Editing a minibinder against a CENP-V/GFA domain protein

The starting design is a 79-residue minibinder that lays its second helix across the target and rests its third strand beside an acidic loop. The target is a CENP-V/GFA domain-containing protein from the Asgard group, possibly just one domain of it.

Target sequence: MVDITINYLDCCDKPSLYTVKVIYESNHDLESLRICRNCGAYWFYRFHEYVSFYGDDDITVWYSPLTKDEAERIENAEDRPELSFLKNRESFMEDSQGVKKVKGQPDFPWS

Starting binder: MRRRASLLERRLRELLSRFRGVRVNIYPYKGNNMYIFYFEFDPDYPPSKEYIFEIKLELRRVMREFRKEHGVRFRFKFQ

Here is the predicted structure of the unmutated complex.
Amino acid sequence: MVDITINYLDCCDKPSLYTVKVIYESNHDLESLRICRNCGAYWFYRFHEYVSFYGDDDITVWYSPLTKDEAERIENAEDRPELSFLKNRESFMEDSQGVKKVKGQPDFPWS
Amino acid sequence: MRRRASLLERRLRELLSRFRGVRVNIYPYKGNNMYIFYFEFDPDYPPSKEYIFEIKLELRRVMREFRKEHGVRFRFKFQ
């Protein structure tokens, strides 16, 4: 997997994540547990692809920081874990307009 | 617009060259007052969905950076 620096993450000087575990996957969605290869910080990652017949396709991603205990709980879960503890977690959201801080992973960019 | 589209295509191809084990075809289409880039993933060499999603995200990042840098909006679709 290509080493991509995600400059707006705040865990270290050169954040670069790799996937520890895929939590959920569909044709347009991905949730994964990720770890920064440079500092070891854990992140919950969500990806959503918007497919439009008449407009542009678009992609939104969210990065929510995790404690080590939270990451271990996610890693050890047999099914998709309960994620309600992330509801108010200050997170980074990136879409076609740019990056902003949000609470959790709002279902729609404008909500 | 034609010169900017060629520059963007070169940047997209350079990005894609960093991703091994996948083939992504680029089809630029010239419409009335609009260029559309179609990105086609070759079904005979399918990587994981996660890998495809990462490539799509990086392509979108290049499209956004190019628009910001040059002030020209190019549309795109994944196929």

All structures and binding outcomes here are in silico predictions, not measurements.

Along the helix, binder E50 pairs with target R34, binder F53 nestles against target N27, H28, L30 and F47, and binder L57 meets target V61. Further on, the binder's R60 and R61 form salt bridges with the target's E94. From the strand, binder R75 and K77 pair with target D56 and D57, respectively.

What happens with R60W+R75H, which replaces two interface arginines with rings? The pair is expected to enhance affinity, and it becomes the current lead. Binder W60 gives up salt bridges to target D58 and E94, but hydrogen-bonds to D58 and lies against I59, E94 and D95, while binder R64 picks up a bridge to target E94. Binder H75 holds target D56 by a hydrogen bond in place of a salt bridge. A broad ring may suit position 60, though neither edit is tested alone.

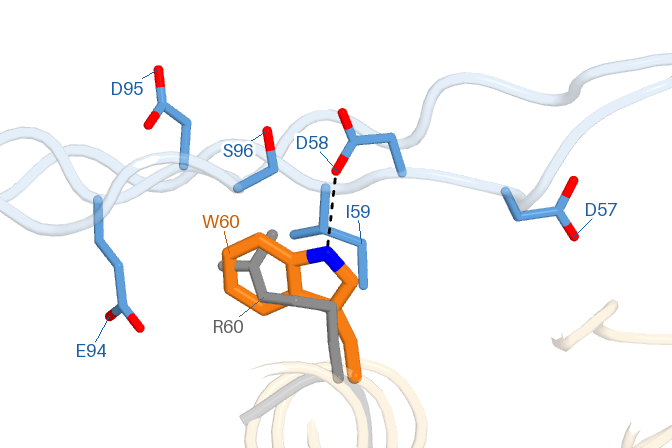
R60W beside target D58, I59 and E94, with the old side chain gray, the new one orange and target residues blue. These views use one predicted model apiece and draw its polar contacts as dashes; the description keeps to bonds found in a majority of the models.

How does the current lead take F19R+F53M+E58I+F78L? The result is a large predicted loss. Binder M53 keeps the old ring's neighbors, but R19, I58 and L78 no longer hold the target, giving up its V2, I4, D57 and I59. Those scattered losses probably add up.

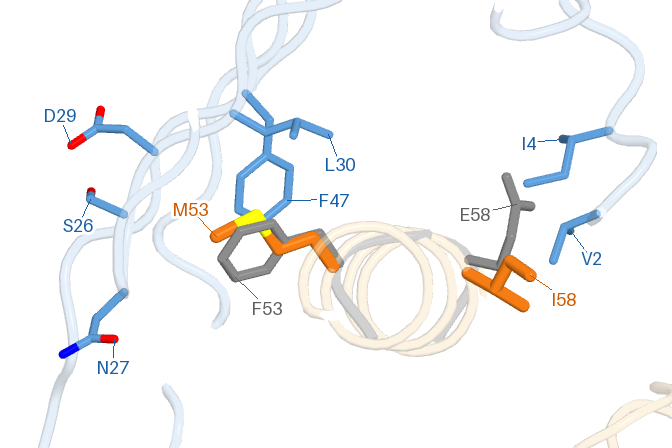
F53M and E58I with target I4, N27, L30 and F47.

What about two smaller side chains on the helix, E50S+F53L? This step is expected to reduce affinity. Binder L53 still fills the site by target L30 and F47. Binder S50 finds hydrogen bonds to target E25 but loses target T19 and R34, suggesting that serine cannot replace glutamate's reach and charge.

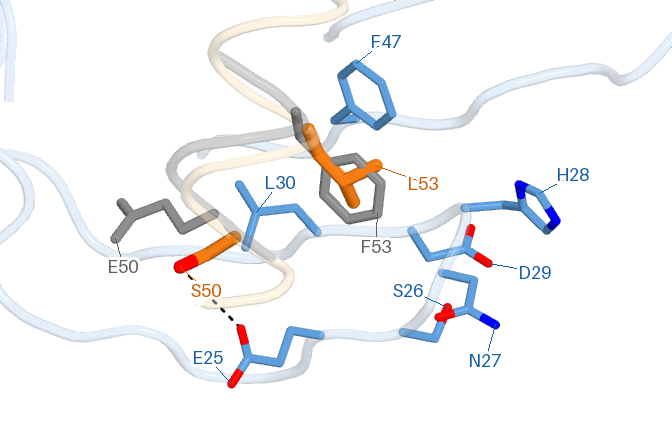
F53L and E50S among target E25, H28, L30 and F47.

Suppose two phenylalanines become more flexible hydrophobic residues, in F19L+F76M? The calculation disfavors it. Binder L19 leaves target V2 and only grazes M1. Binder M76 makes a backbone hydrogen bond to target D57 but no longer rests against the loop. Binder R18 also loses target V2 and D3, so the cost is hard to assign.

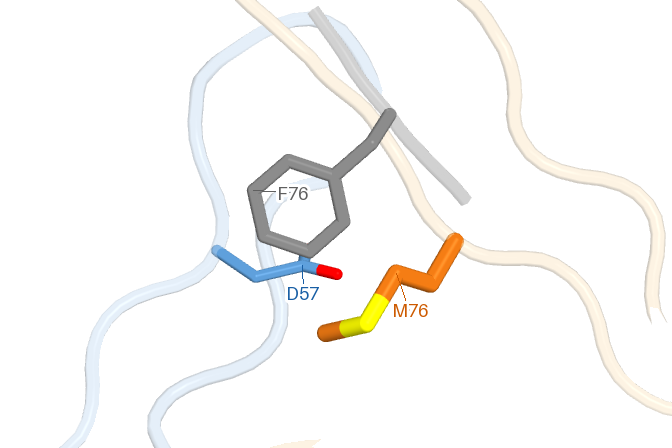
F76M near target D57, with the old binder laid onto the new pose.

Where does E50M+F53I+R67Q+F78M take us? It is predicted to destabilize the complex greatly. Binder M50 touches target T19 but cannot pair with R34, and binder I53 loses target N27 and H28. Binder M78 keeps only its backbone bond to target D57, while binder position 67 has no steady contact before or after. The helix and strand both appear to loosen.

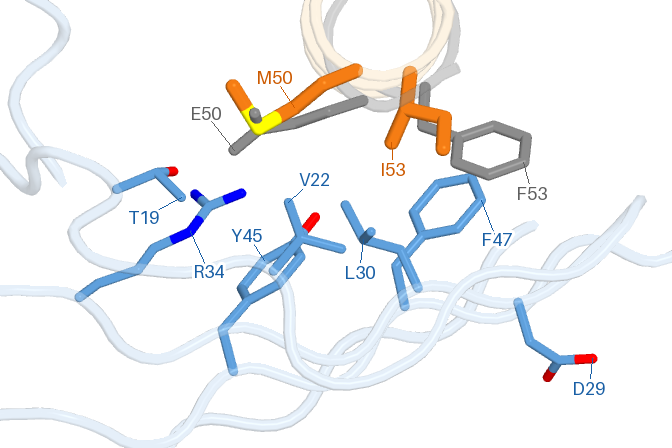
F53I and E50M with target T19, L30, R34 and F47.

And if one glutamate is shortened and another made aromatic, with E50D+E54Y? That gives a predicted loss. Binder D50 retains the bonds to target T19 and R34, but binder Y54 exchanges its own bridge to R34 for contact with target I4. Binder R18 and F19 also release target V2. Either change could contribute.

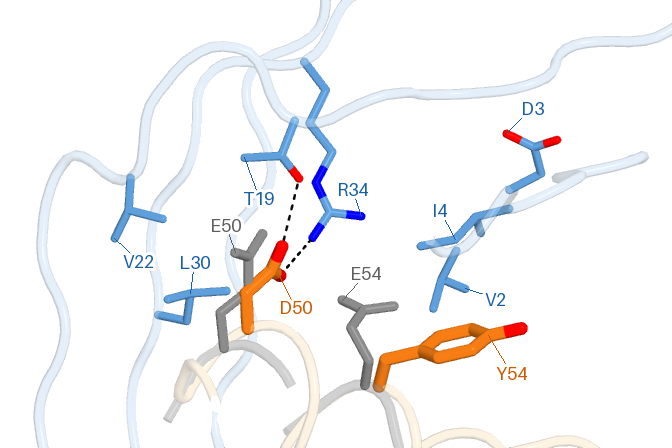
E50D and E54Y near target I4, T19 and R34.

What would you expect from the conservative pair E54D+W60Y? It is disfavored by the calculation. Binder D54 still pairs with target R34. Binder Y60 keeps target D58 and I59 but no longer covers E94 and D95, which suggests that tryptophan's larger surface is useful.

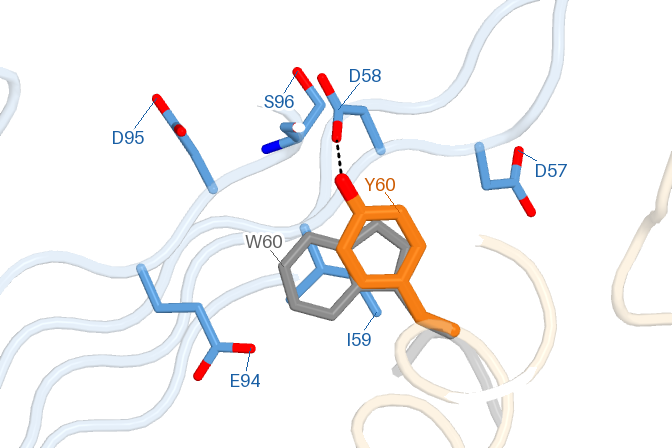
W60Y beside target D58, I59, E94 and D95.

How does F53Y+R64Y+R67K+F76L fare? It is expected to reduce affinity. Binder Y53 adds hydrogen bonds to the target backbone at S26 and H28, but binder Y64 trades the salt bridge with target E94 for a hydrogen bond and loses D95 and S96. Binder L76 merely brushes the acidic loop, and K67 finds no lasting partner. Losing the arginine at 64 is one plausible cause.

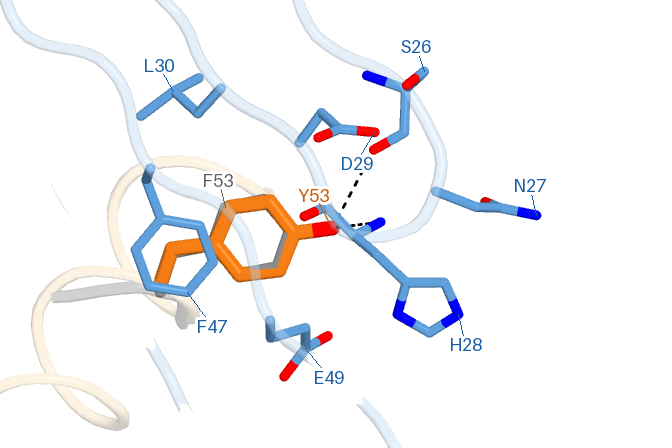
F53Y among target S26, H28, L30 and F47.

What follows from R18I+K56L+R64H+F74L? A large predicted loss follows, and the binder cannot be placed reliably, so there are no new contacts to read. In the current lead, binder R18 touches target V2, binder F74 skims target D56, and binder K56 and R64 pair with target E49 and E94. Removing positive charge opposite an acidic surface may be the trouble.

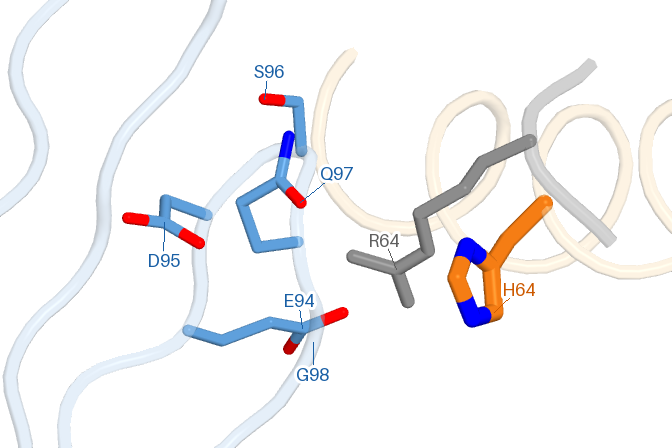
R64H near target E94, D95 and S96, with the variant laid onto the earlier design's pose.

What if the same histidine comes with a strand edit, as R64H+F76E? This is strongly disfavored by the calculation. Binder H64 contacts target S96 but loses the bridge to E94. Binder E76 brings a negative charge close to target E49 and D57, where repulsion is likely.

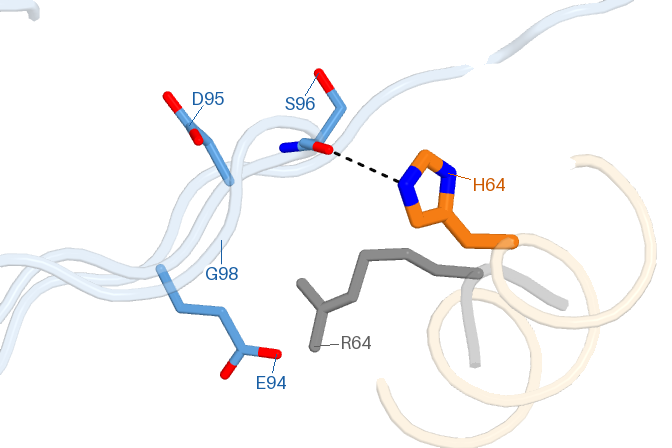
R64H with target E94, D95, S96 and G98.

What do you make of P47I+V62L+R67K+F76A? It is predicted to stabilize the complex, and all four edits carry forward into the current lead. Binder K67 now forms a salt bridge with target D56. Binder A76 loses the ring's packing but keeps its backbone bond to target D56 and adds a backbone-to-backbone bond with D57. Binder I47 and L62 make no steady target contact. A small residue at 76 may let the strand settle against the loop, but the credit cannot be divided.

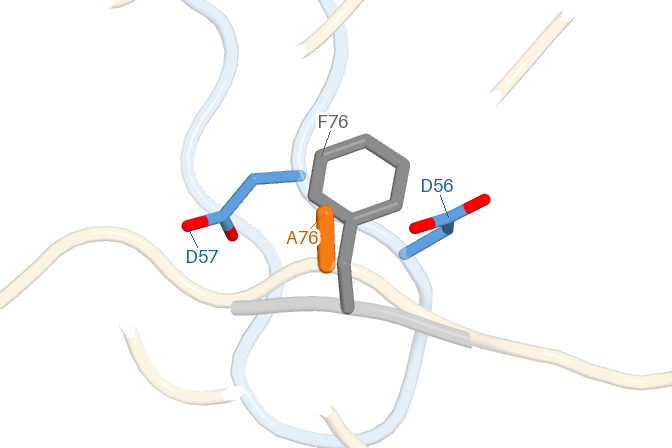
F76A beside target D56 and D57.

On this background, what does E50S+K77Y do? It is expected to reduce affinity sharply. Binder S50 keeps only target L30, losing T19, V22 and R34. Binder Y77 abandons the lysine's salt bridge to target D57 and its hydrogen bond to the backbone of S52. Breaking charge pairs on both helix and strand probably explains the drop.

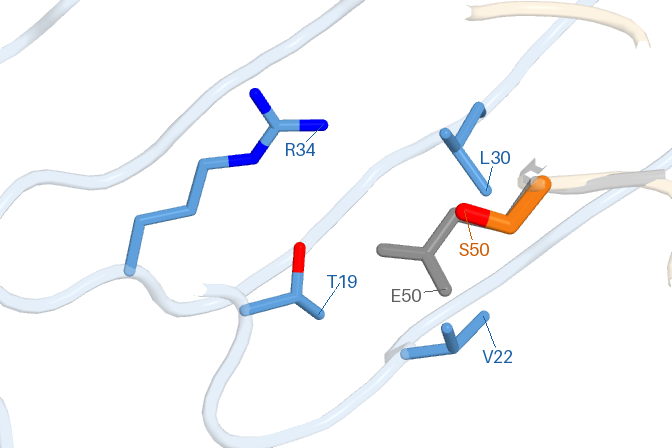
E50S with target T19, V22, L30 and R34.

How is L57R+H75N received? It brings a large predicted loss. Binder R57 gains bonds to target Y8, Y63 and E94, yet sits near the positive target R34, and binder R61 loses its hydrogen bond to target Y63. Binder N75 still touches target D56. New polar contacts may count for little when they bring repulsion and displace a neighbor.

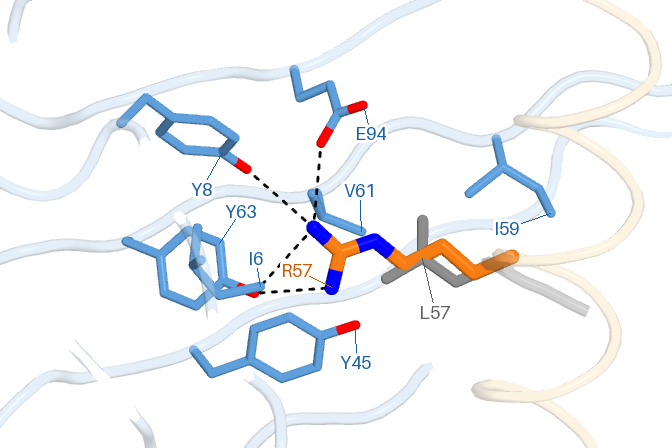
L57R among target Y8, V61, Y63 and E94.

What becomes of the complex under K56M+L57M+W60T+A76Q? The edits are predicted to destabilize it severely, and the binder sits differently. None of the four positions holds the target, where previously they engaged its E49, V61, the patch around I59 and the acidic loop. Together they seem to help set the binder's orientation.

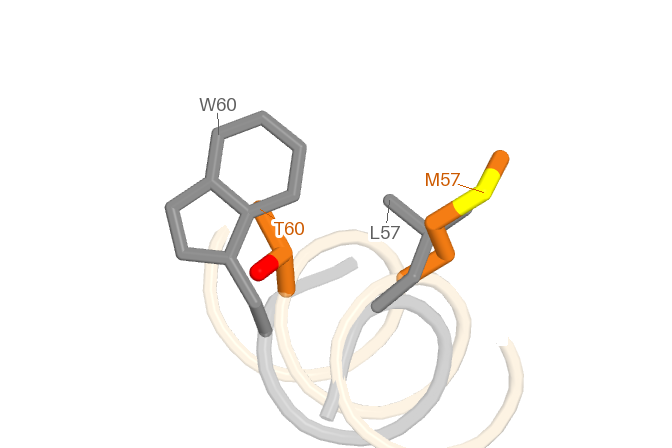
W60T and L57M, with the old binder laid onto the new pose and no target residue near enough to draw.

What about a pair of histidines, L57H+R64H? The calculation strongly disfavors them. Binder H57 touches target F47 and V61 and hydrogen-bonds to E94, but binder H64 loses the salt bridge to that glutamate. Binder R61 again loses target Y63, hinting that a polar residue at 57 competes with it.

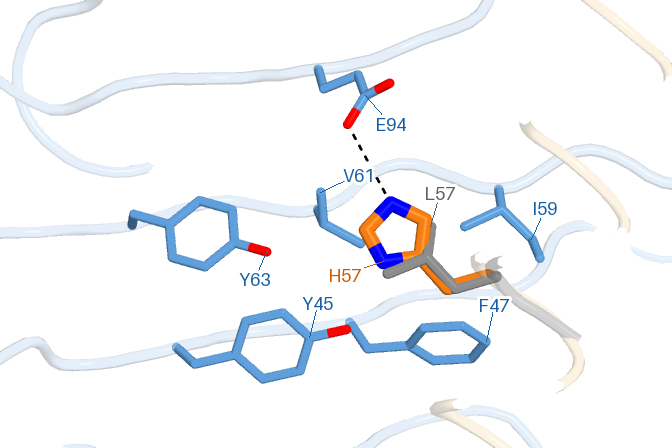
L57H among target F47, V61, Y63 and E94.

And how does F19M+K77S turn out? It is a large predicted loss. Binder M19 preserves the contact with target V2, whereas binder S77 loses target S52 and D57. Binder K67 and A76 also lose their bonds to target D56, so the missing lysine is the likelier cause.

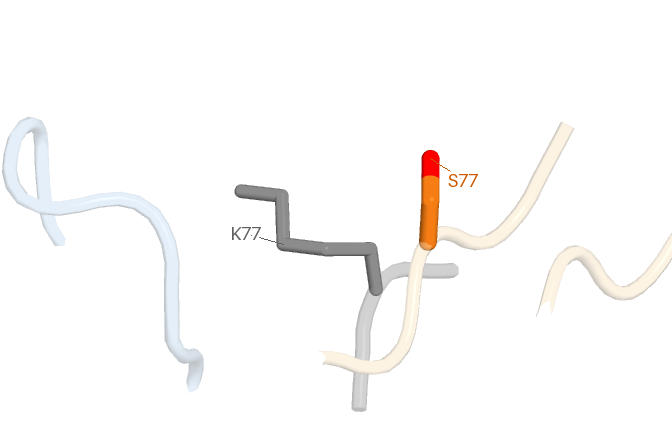
K77S, with the old binder laid onto the new pose and no target residue within drawing range.

The best design overall is therefore the start plus P47I+R60W+V62L+R67K+R75H+F76A. It is expected to bind better than the starting design, and its interface is modelled with confidence.

Final binder: MRRRASLLERRLRELLSRFRGVRVNIYPYKGNNMYIFYFEFDPDYPISKEYIFEIKLELWRLMREFKKEHGVRFHAKFQ

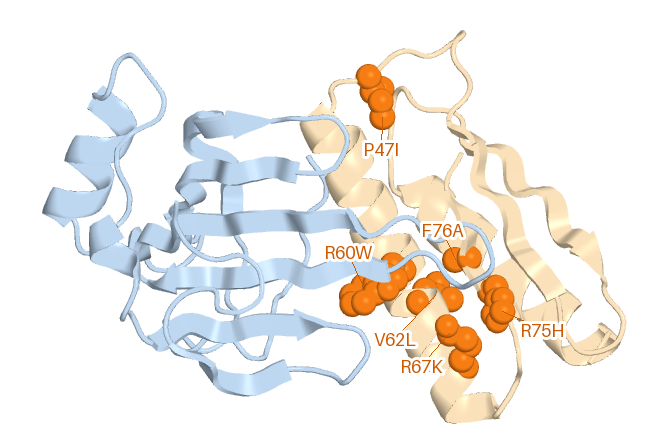
The whole final complex, with the target pale blue, the binder pale orange and side chains that differ from the start as orange spheres.

So what does this target want? Every step combines edits, so the lessons for single positions are inferences. The predictions favor a binder helix with a hydrophobic middle: F53 against target L30 and F47, L57 against target V61, and a broad ring, W60, spanning target I59, E94 and D95. Around it they favor complementary charges, with binder E50 facing target R34, binder K56 facing target E49, and binder R61 and R64 facing target E94. At the target's D56 and D57, they favor binder lysines at 67 and 77 and backbone hydrogen bonds from 76 and 78, with alanine sufficient at 76 and phenylalanine retained at 78.

The predictions disfavor designs that strip those charge pairs, shrink the binder's rings at 53, 60 or 78, put a polar or positive side chain at 57, or place an acid at 76 beside the target's acidic loop.